User: The target is a DUF922 domain-containing protein.
Target sequence: MTSHFLSGYPKDLQWSDFTSKETPPVKGYTAFTYTTYTETRRVVKKSEDGDYFLCTKLTIAVNVDKAKSWVLKSAKSKELLKHEQGHFDIVGIAAKHVLEIISSEQAETKAGLYKKIQKAYRKAQKMIDNINESYDTETDHGLDTGNQILWNERLAKWKKNGLSWQIK
Starting minibinder: MSAKEFAEAFIELLRKASAEEKNELVKDEEFKEAVEYLKDKGLITAYKSEEKNLFGHPYLYISVNNGDEDETFVMVLF

Here is the predicted structure of the unmutated complex.
């Protein structure tokens, strides 16, 4: 029996979550959501029959780094906040995906299991980077209203059905 | 208090702490001293990642091995 926990997601962002005093002049950006996830606890055990090892408890925390997240005061709007919510949700969706992948991993050795876990994390981060790049490119950082709506629908589907993305 | 009893209290503290609380605990000098003491007693292992992750910070891994079970806690070193 396994027990896995994801904290910090879902969460509705508010502009009060964007507290960085620095708003670096990054072309095309009027806000930046710095979101991370971190494994905080992992328990690995041998199966009851002794044939394999598995991760029986895994805790992942999704966090907004408020001190690194920023918004230009003049650019605050409900529409921009919704766009930034998308960046946060992408990380949360990926964290949930990797938690589910790791919960099903097994290996004959602890070392083998740790390698599979590491691979899952590396793949998830690569997916996050690629999704975020496509998200901002296609939505023009939230300014392309039509494409923002399509992405909002895509994210809603991923929240219900799980992440489905091929790196481009 | 025996070293084993201290180790159990230390590990229970880590189990109860949130991710944010654990990341703050690693800055405390008493926490650092406890880690070194328990390492010296062979009751935990502790490993600091020398490679920075995507977030620009190394991690501290603290593990307890009880035969076929490994329990690992991960904290960000800001």
């Amino acid at each position: 029996m396994t027990s896995h926990f994801l904290s910090g997601y879902p969460k509705d962002l508010q502009w009060s979550d964007f507290t960085s005093k620095e708003t670096p002049p990054v072309k095309g950006y009027t806000a930046f959501t710095y979101t991370t996830y971190t494994e905080t606890r992992r328990v690995v055990k041998k199966s009851e029959d002794g044939d394999y090892f598995l991760c029986t408890k895994l805790t992942i925390a999704v966090n907004v780094d408020k001190a690194k997240s920023w918004v230009l005061k003049s650019a605050k709007s409900k529409e921009l906040l919704k766009h930034e919510q998308g960046h946060f949700d992408i990380v949360g969706i990926a964290a949930k995906h990797v938690l589910e992948i790791i919960s099903s991993e097994q290996a004959e050795t602890k070392a083998g299991l740790y390698k599979k876990i590491q691979k899952a994390y590396r793949k998830a981060q690569k997916m996050i980077d690629n999704i975020n790049e496509s998200y901002d490119t296609e939505t023009d950082h939230g300014l392309d209203t039509g494409n923002q709506i399509l992405w909002n629908e895509r994210l809603a589907k991923w929240k219900k059905n799980g992440l489905s993305w091929q790196i481009k | 208090m025996s070293a084993k009893e201290f180790a159990e209290a230390f590990i229970e503290l880590l189990r109860k702490a949130s991710a944010e609380e654990k990341n703050e605990l690693v800055k405390d000098e008493e926490f650092k001293e406890a880690v070194e003491y328990l390492k010296d007693k062979g009751l935990i292992t502790a490993y600091k990642s020398e490679e920075k992750n995507l977030f620009g910070h190394p991690y501290l891994y603290i593990s307890v091995n009880n035969g076929d079970e490994d329990e690992t806690f991960v904290m960000v070193l800001f």

Model: All structures and outcomes discussed here are computed predictions, not measurements.

User: Would E71K+V76K in the binder disrupt binding?

Model: Yes, predicted binding is severely disrupted. Binder E71 forms a salt bridge with target R41 and rests against target V43, while binder V76 grazes target T38. The variant has no reliable placement. Lysine facing R41 plausibly turns attraction into repulsion, but neither substitution is isolated. The starting design remains the reference, the best so far, on which substitutions are made.

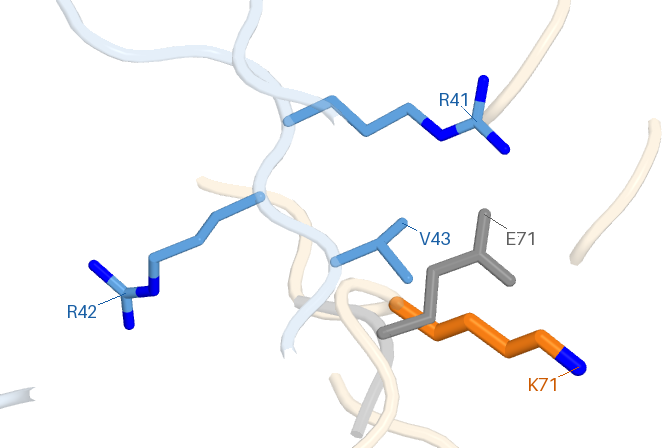
E71K is overlaid on the earlier pose beside target R41, R42 and V43, with the old side chain gray, the new one orange and target residues blue. Throughout, dashed lines are the polar contacts of just the one model drawn; the text counts only contacts that most of the models share.

User: With E71Q+T72L, would the binder hold on more firmly?

Model: No, far less firmly, by prediction. Glutamine lacks the charge for the salt bridge to target R41, and leucine replaces binder T72, whose backbone hydrogen-bonds to that of target R42. No dependable complex emerges, and either substitution could be responsible.

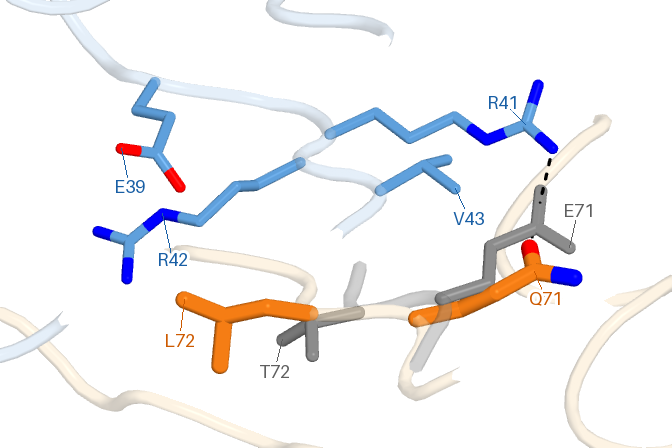
E71Q+T72L is shown with target E39, R41, R42 and V43.

User: Rate V74N as positive, negative or null for affinity.

Model: Strongly negative, the prediction says. Binder V74 lies against target E39 and T40 and shares a backbone hydrogen bond with T40. Polar asparagine may pack less well here, though the variant's placement is too uncertain to tell.

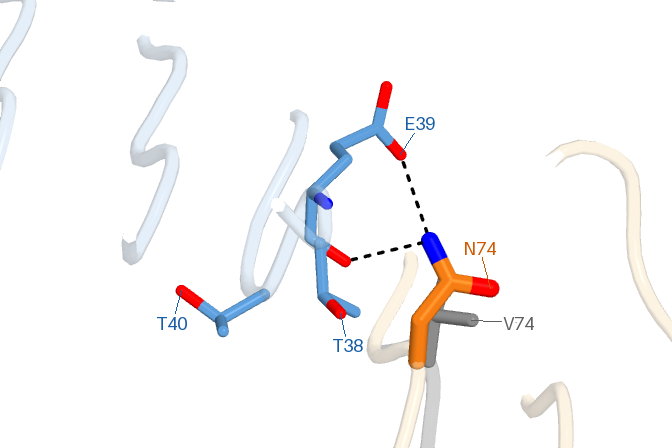
V74N is shown with target T38, E39 and T40.

User: Would E71K+V74S bind more weakly than the reference, or more strongly?

Model: It is expected to bind much more weakly. It reverses the charge facing target R41 and shrinks the side chain against target E39 and T40. Either could explain why no convincing complex forms.

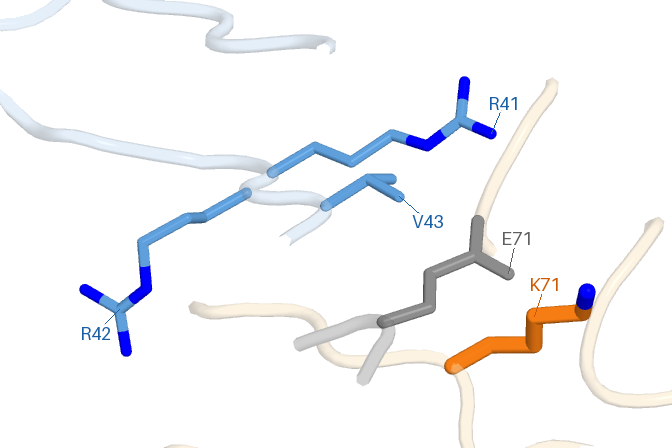
E71K is overlaid on the earlier pose beside target R41, R42 and V43.

User: Is V74N+V76I harmful or helpful?

Model: Helpful for predicted binding, and this becomes the reference. Binder N74 keeps the backbone bond to target T40 and contact with E39. Binder I76 packs against target T38, which valine only grazed, and binder L54 and F55 gain contacts with target R122 and T38, respectively. Since V74N alone fares badly, V76I makes the difference, perhaps through its longer reach.

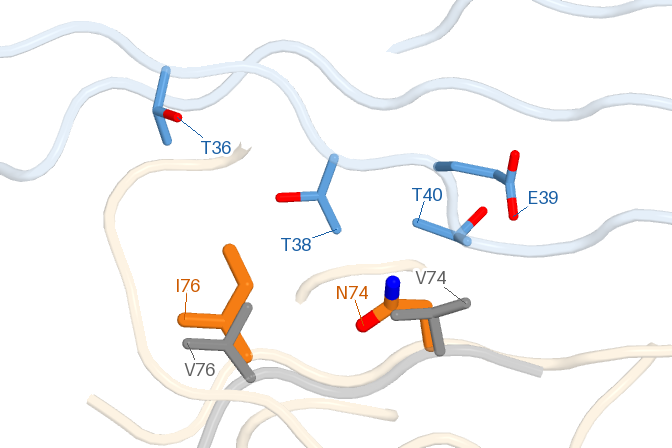
V74N+V76I is shown with target T36, T38, E39 and T40.

User: Would L54I disrupt binding?

Model: Yes, modelled binding falls sharply. In a binder loop, L54 leans on target Q118 and R122, whereas the variant cannot be placed reliably. Isoleucine branches closer to the backbone, which may fit poorly in this particular design.

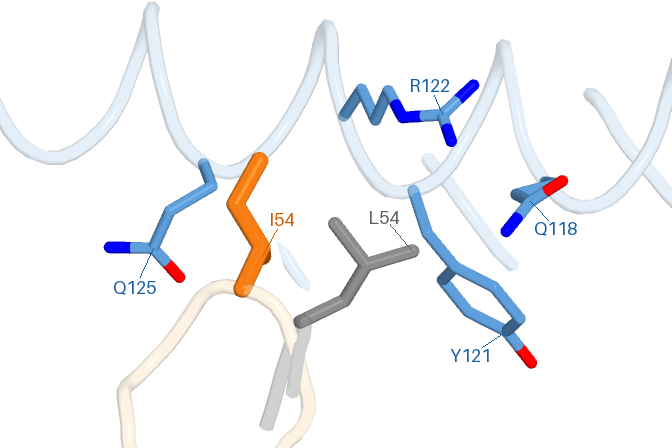
L54I is overlaid on the earlier pose beside target Q118, Y121, R122 and Q125.

User: Would N23D give a firmer hold?

Model: No, the predicted hold is looser. Neither residue at binder position 23 touches the target consistently, so the effect seems indirect. The binder's loop rearranges: N53 and L54 reach target Q125, L54 trades target R122 for I128, and binder F55 leaves target Y37 and T38.

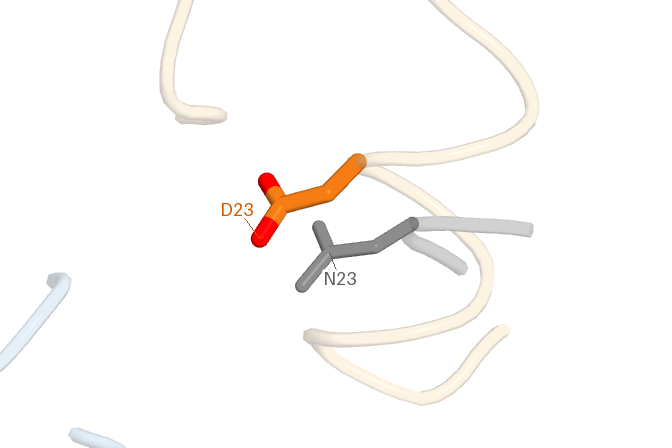
N23D is shown with no target residue close enough to draw.

User: How does R15K+N74I rate for affinity: positive, negative or null?

Model: Strongly negative, as computed. Binder K15, like arginine, sits against the similarly charged target R41. Binder I74 keeps its backbone bond and adds packing with target T38 and T40. However, binder L54 loses target R122, and binder F55 loses target T38 and Y121. These losses may outweigh the local gain, with neither substitution singled out.

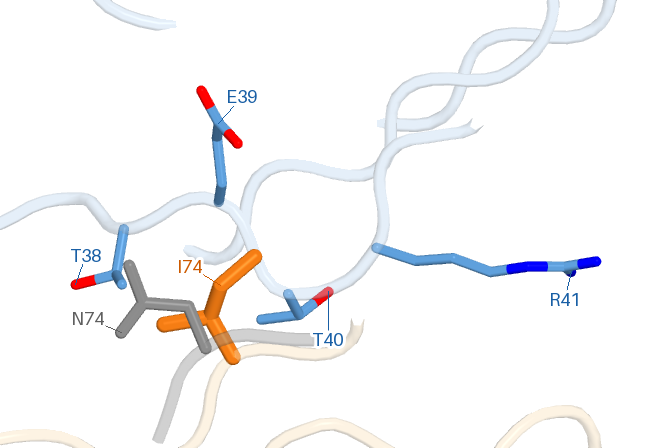
N74I is shown with target T38, E39, T40 and R41.

User: Would E20R make binding weaker or stronger?

Model: Much weaker, by prediction. Binder E20 has no lasting target contact and the variant has no trustworthy placement, so contacts leave this unexplained.

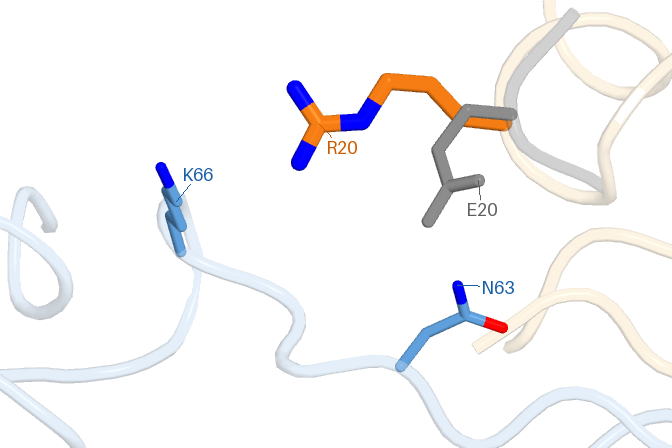
E20R is overlaid on the earlier pose beside target N63 and K66.

User: Does H57N+T72V harm or help?

Model: It harms predicted binding. Binder H57 rests on target T36, whereas asparagine only brushes target K68. Binder V72 keeps the backbone bond to target R42. Binder F55 exchanges target Y37 and T38 for Y34, and binder L54 loses target R122. The altered loop may be the cause, though neither substitution is isolated.

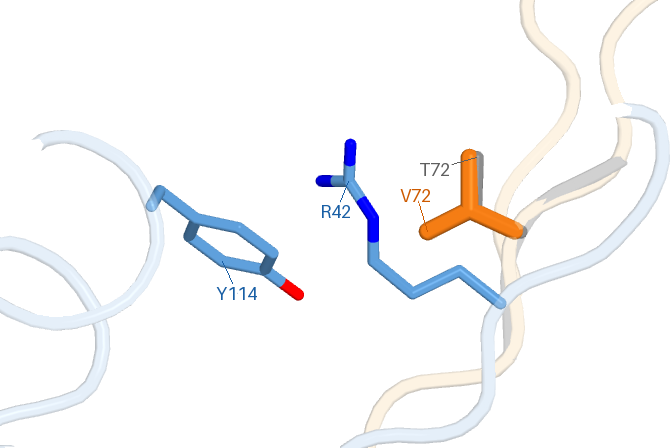
T72V is shown with target R42 and Y114.

User: Would L54P disrupt binding?

Model: Yes, computed binding weakens. Proline gives up leucine's contacts with target Q118 and R122, while binder F55 moves from target Y37, T38 and Y121 to Y34 and T36. Proline's restricted backbone probably reshapes the loop.

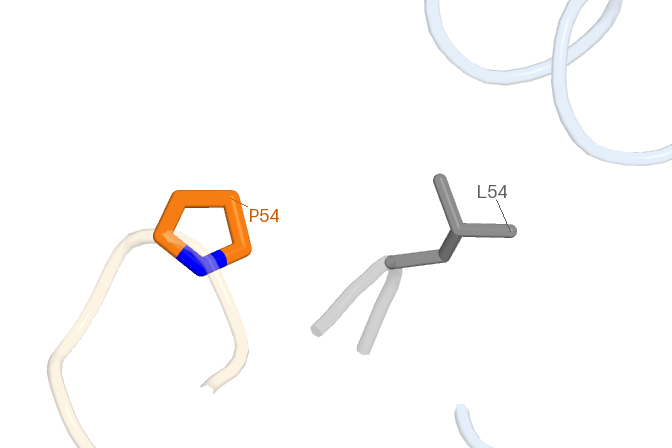
L54P is shown with the old binder overlaid on the new pose and no target residue near enough to draw.

User: With E69F+N74T, would the grip be firmer?

Model: No, it is predicted to be far looser. Binder F69 touches target V43 and K45 as glutamate does, but offers the lysine no opposite charge. Binder T74 keeps the backbone bond to target T40 but loses E39. The binder's loop also releases target Y37, Y121 and R122. The two effects cannot be separated.

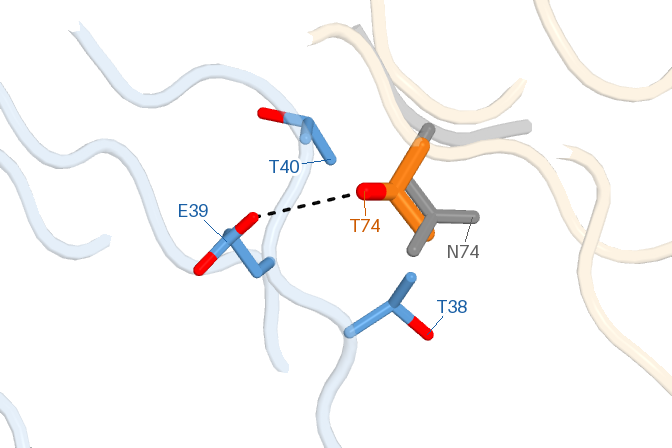
N74T is shown with target T38, E39 and T40.

User: Rate E69G as positive, negative or null.

Model: Strongly negative for expected affinity. Glutamate lies against target V43 and K45, while glycine merely skims target V44 and K110. The binder shifts: its N66 and F78 reach target V44 and N63, but its loop loses target Y37, T38 and R122. Flexible glycine may loosen the strand that aligns the binder.

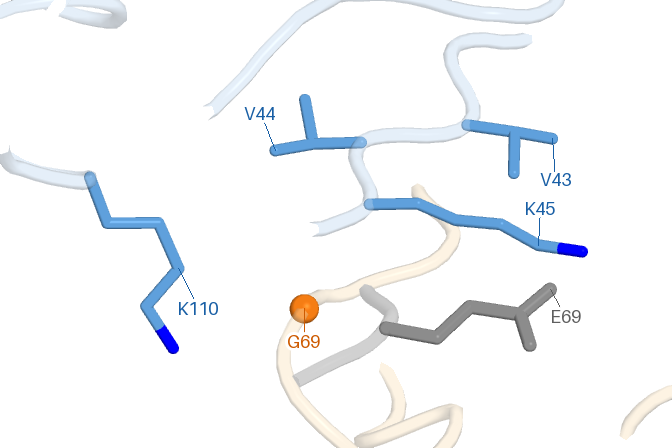
E69G is shown with target V43, V44, K45 and K110.

User: Would L54I+T72I bind more weakly than the reference, or more strongly?

Model: Much more strongly, by prediction, so it becomes the reference. Binder I72 keeps the backbone bond to target R42 and now packs against it too. Binder I54 retains target R122 and swaps Q118 for Y121. Because L54I alone fares badly, T72I accounts for the rescue, perhaps because isoleucine suits a strand and covers the nonpolar part of arginine. Whether L54I contributes is unknown.

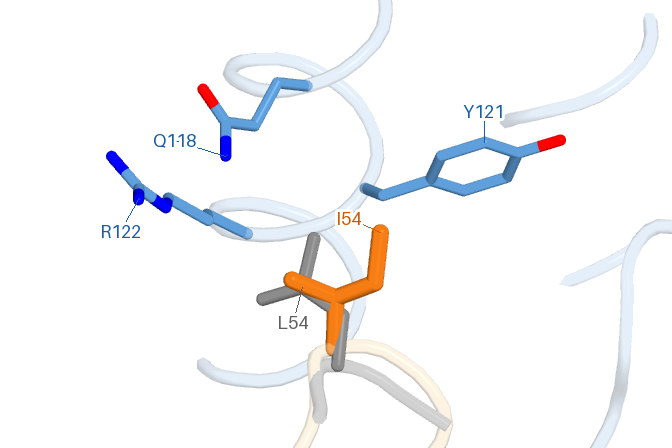
L54I is shown with target Q118, Y121 and R122.

User: Is A7L+N65P harmful or helpful?

Model: Very harmful to modelled binding. Neither binder A7 nor N65 steadily touches the target, and the variant finds no reliable placement. A bulkier helix residue or a proline in a strand might disturb the binder's own fold.

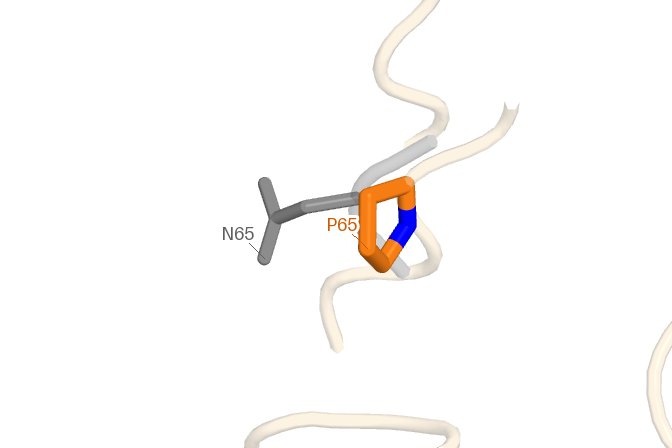
N65P is shown with no target residue close enough to draw.

User: Would E71I+F73A disrupt binding?

Model: Yes, severely, according to the prediction. Target R41 would lose both its salt bridge to binder E71 and the ring of binder F73 beside it. That may explain why no credible complex appears, though each substitution's share is unknown.

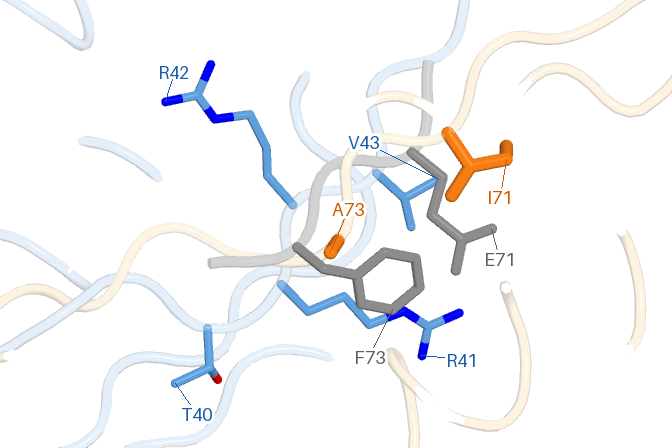
E71I+F73A is overlaid on the earlier pose beside target T40, R41, R42 and V43.

User: With N53G, would the binder hold on more firmly?

Model: Yes, more firmly as modelled, and this becomes the reference. Neither residue at binder position 53 makes a stable target contact, so contacts do not explain it. Glycine may let the loop bend more comfortably.

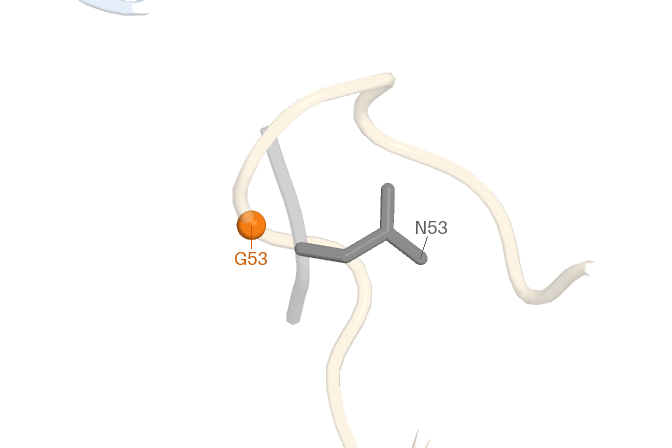
N53G is shown with no target residue close enough to draw.

User: Is N23E+F55V positive, negative or null for affinity?

Model: Strongly negative, by prediction. Binder F55 nestles among target Y37, T38, E39 and Y121, with its backbone bonded to target T36; valine retains only T38. Binder position 23 loses a faint touch on target N63, and binder G56 and F78 lose target Y34 and N63, respectively. The missing ring is a plausible cause, but N23E may contribute.

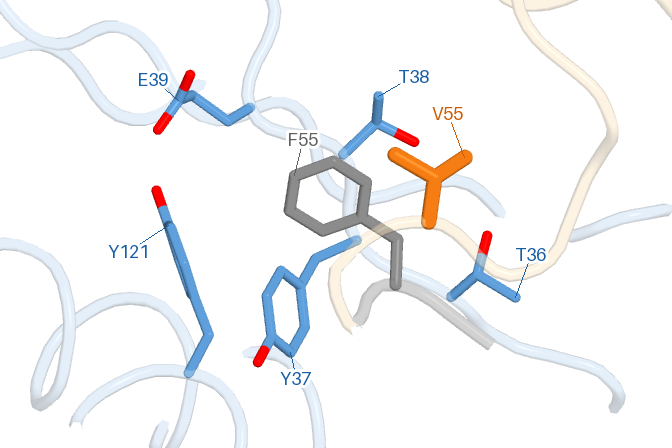
F55V is shown with target T36, Y37, T38, E39 and Y121.

User: Which design is best overall, and what does this target want?

Model: The best carries N53G+L54I+T72I+V74N+V76I. It has a confidently modelled interface and is predicted to bind far better than the start.
Its sequence: MSAKEFAEAFIELLRKASAEEKNELVKDEEFKEAVEYLKDKGLITAYKSEEKGIFGHPYLYISVNNGDEDEIFNMILF

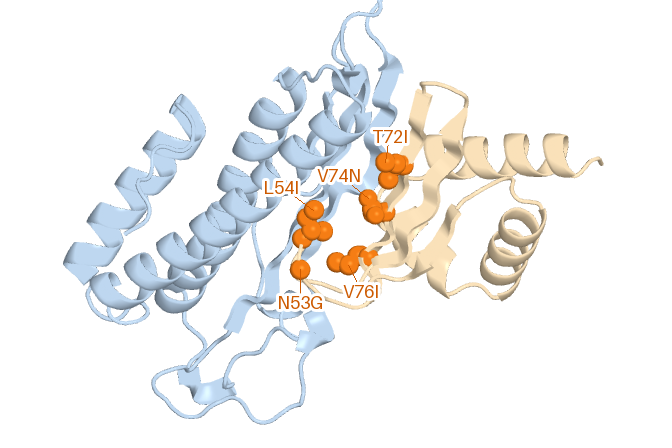
The whole final complex shows the target in pale blue and the binder in pale orange, with side chains that differ from the start as orange spheres.

The predictions favor a binder strand whose positions 70, 72 and 74 pair with the backbone of target V44, R42 and T40. Acidic side chains meet the target's positive charges: binder D68, D70 and E71 form salt bridges with target K46, K110 and R41, respectively. Binder F73 adds a ring against R41. Isoleucine is favored at binder positions 72 and 76, although I76 makes no steady contact in the final complex, and N74 is favored only alongside I76.

They also favor a binder loop with glycine at 53, a branched nonpolar residue at 54 and phenylalanine at 55, the latter two against target Y121. Binder H57 extends this patch to target Y34, T36 and D65.

In the binder, the predictions argue against glycine at 69, proline at 54, arginine at 20 and acids at 23. From paired substitutions only, they also discourage losing the charge at 71 or the rings at 55 and 73. Context matters, since V74N and L54I each lower predicted binding alone, yet both belong to the best design.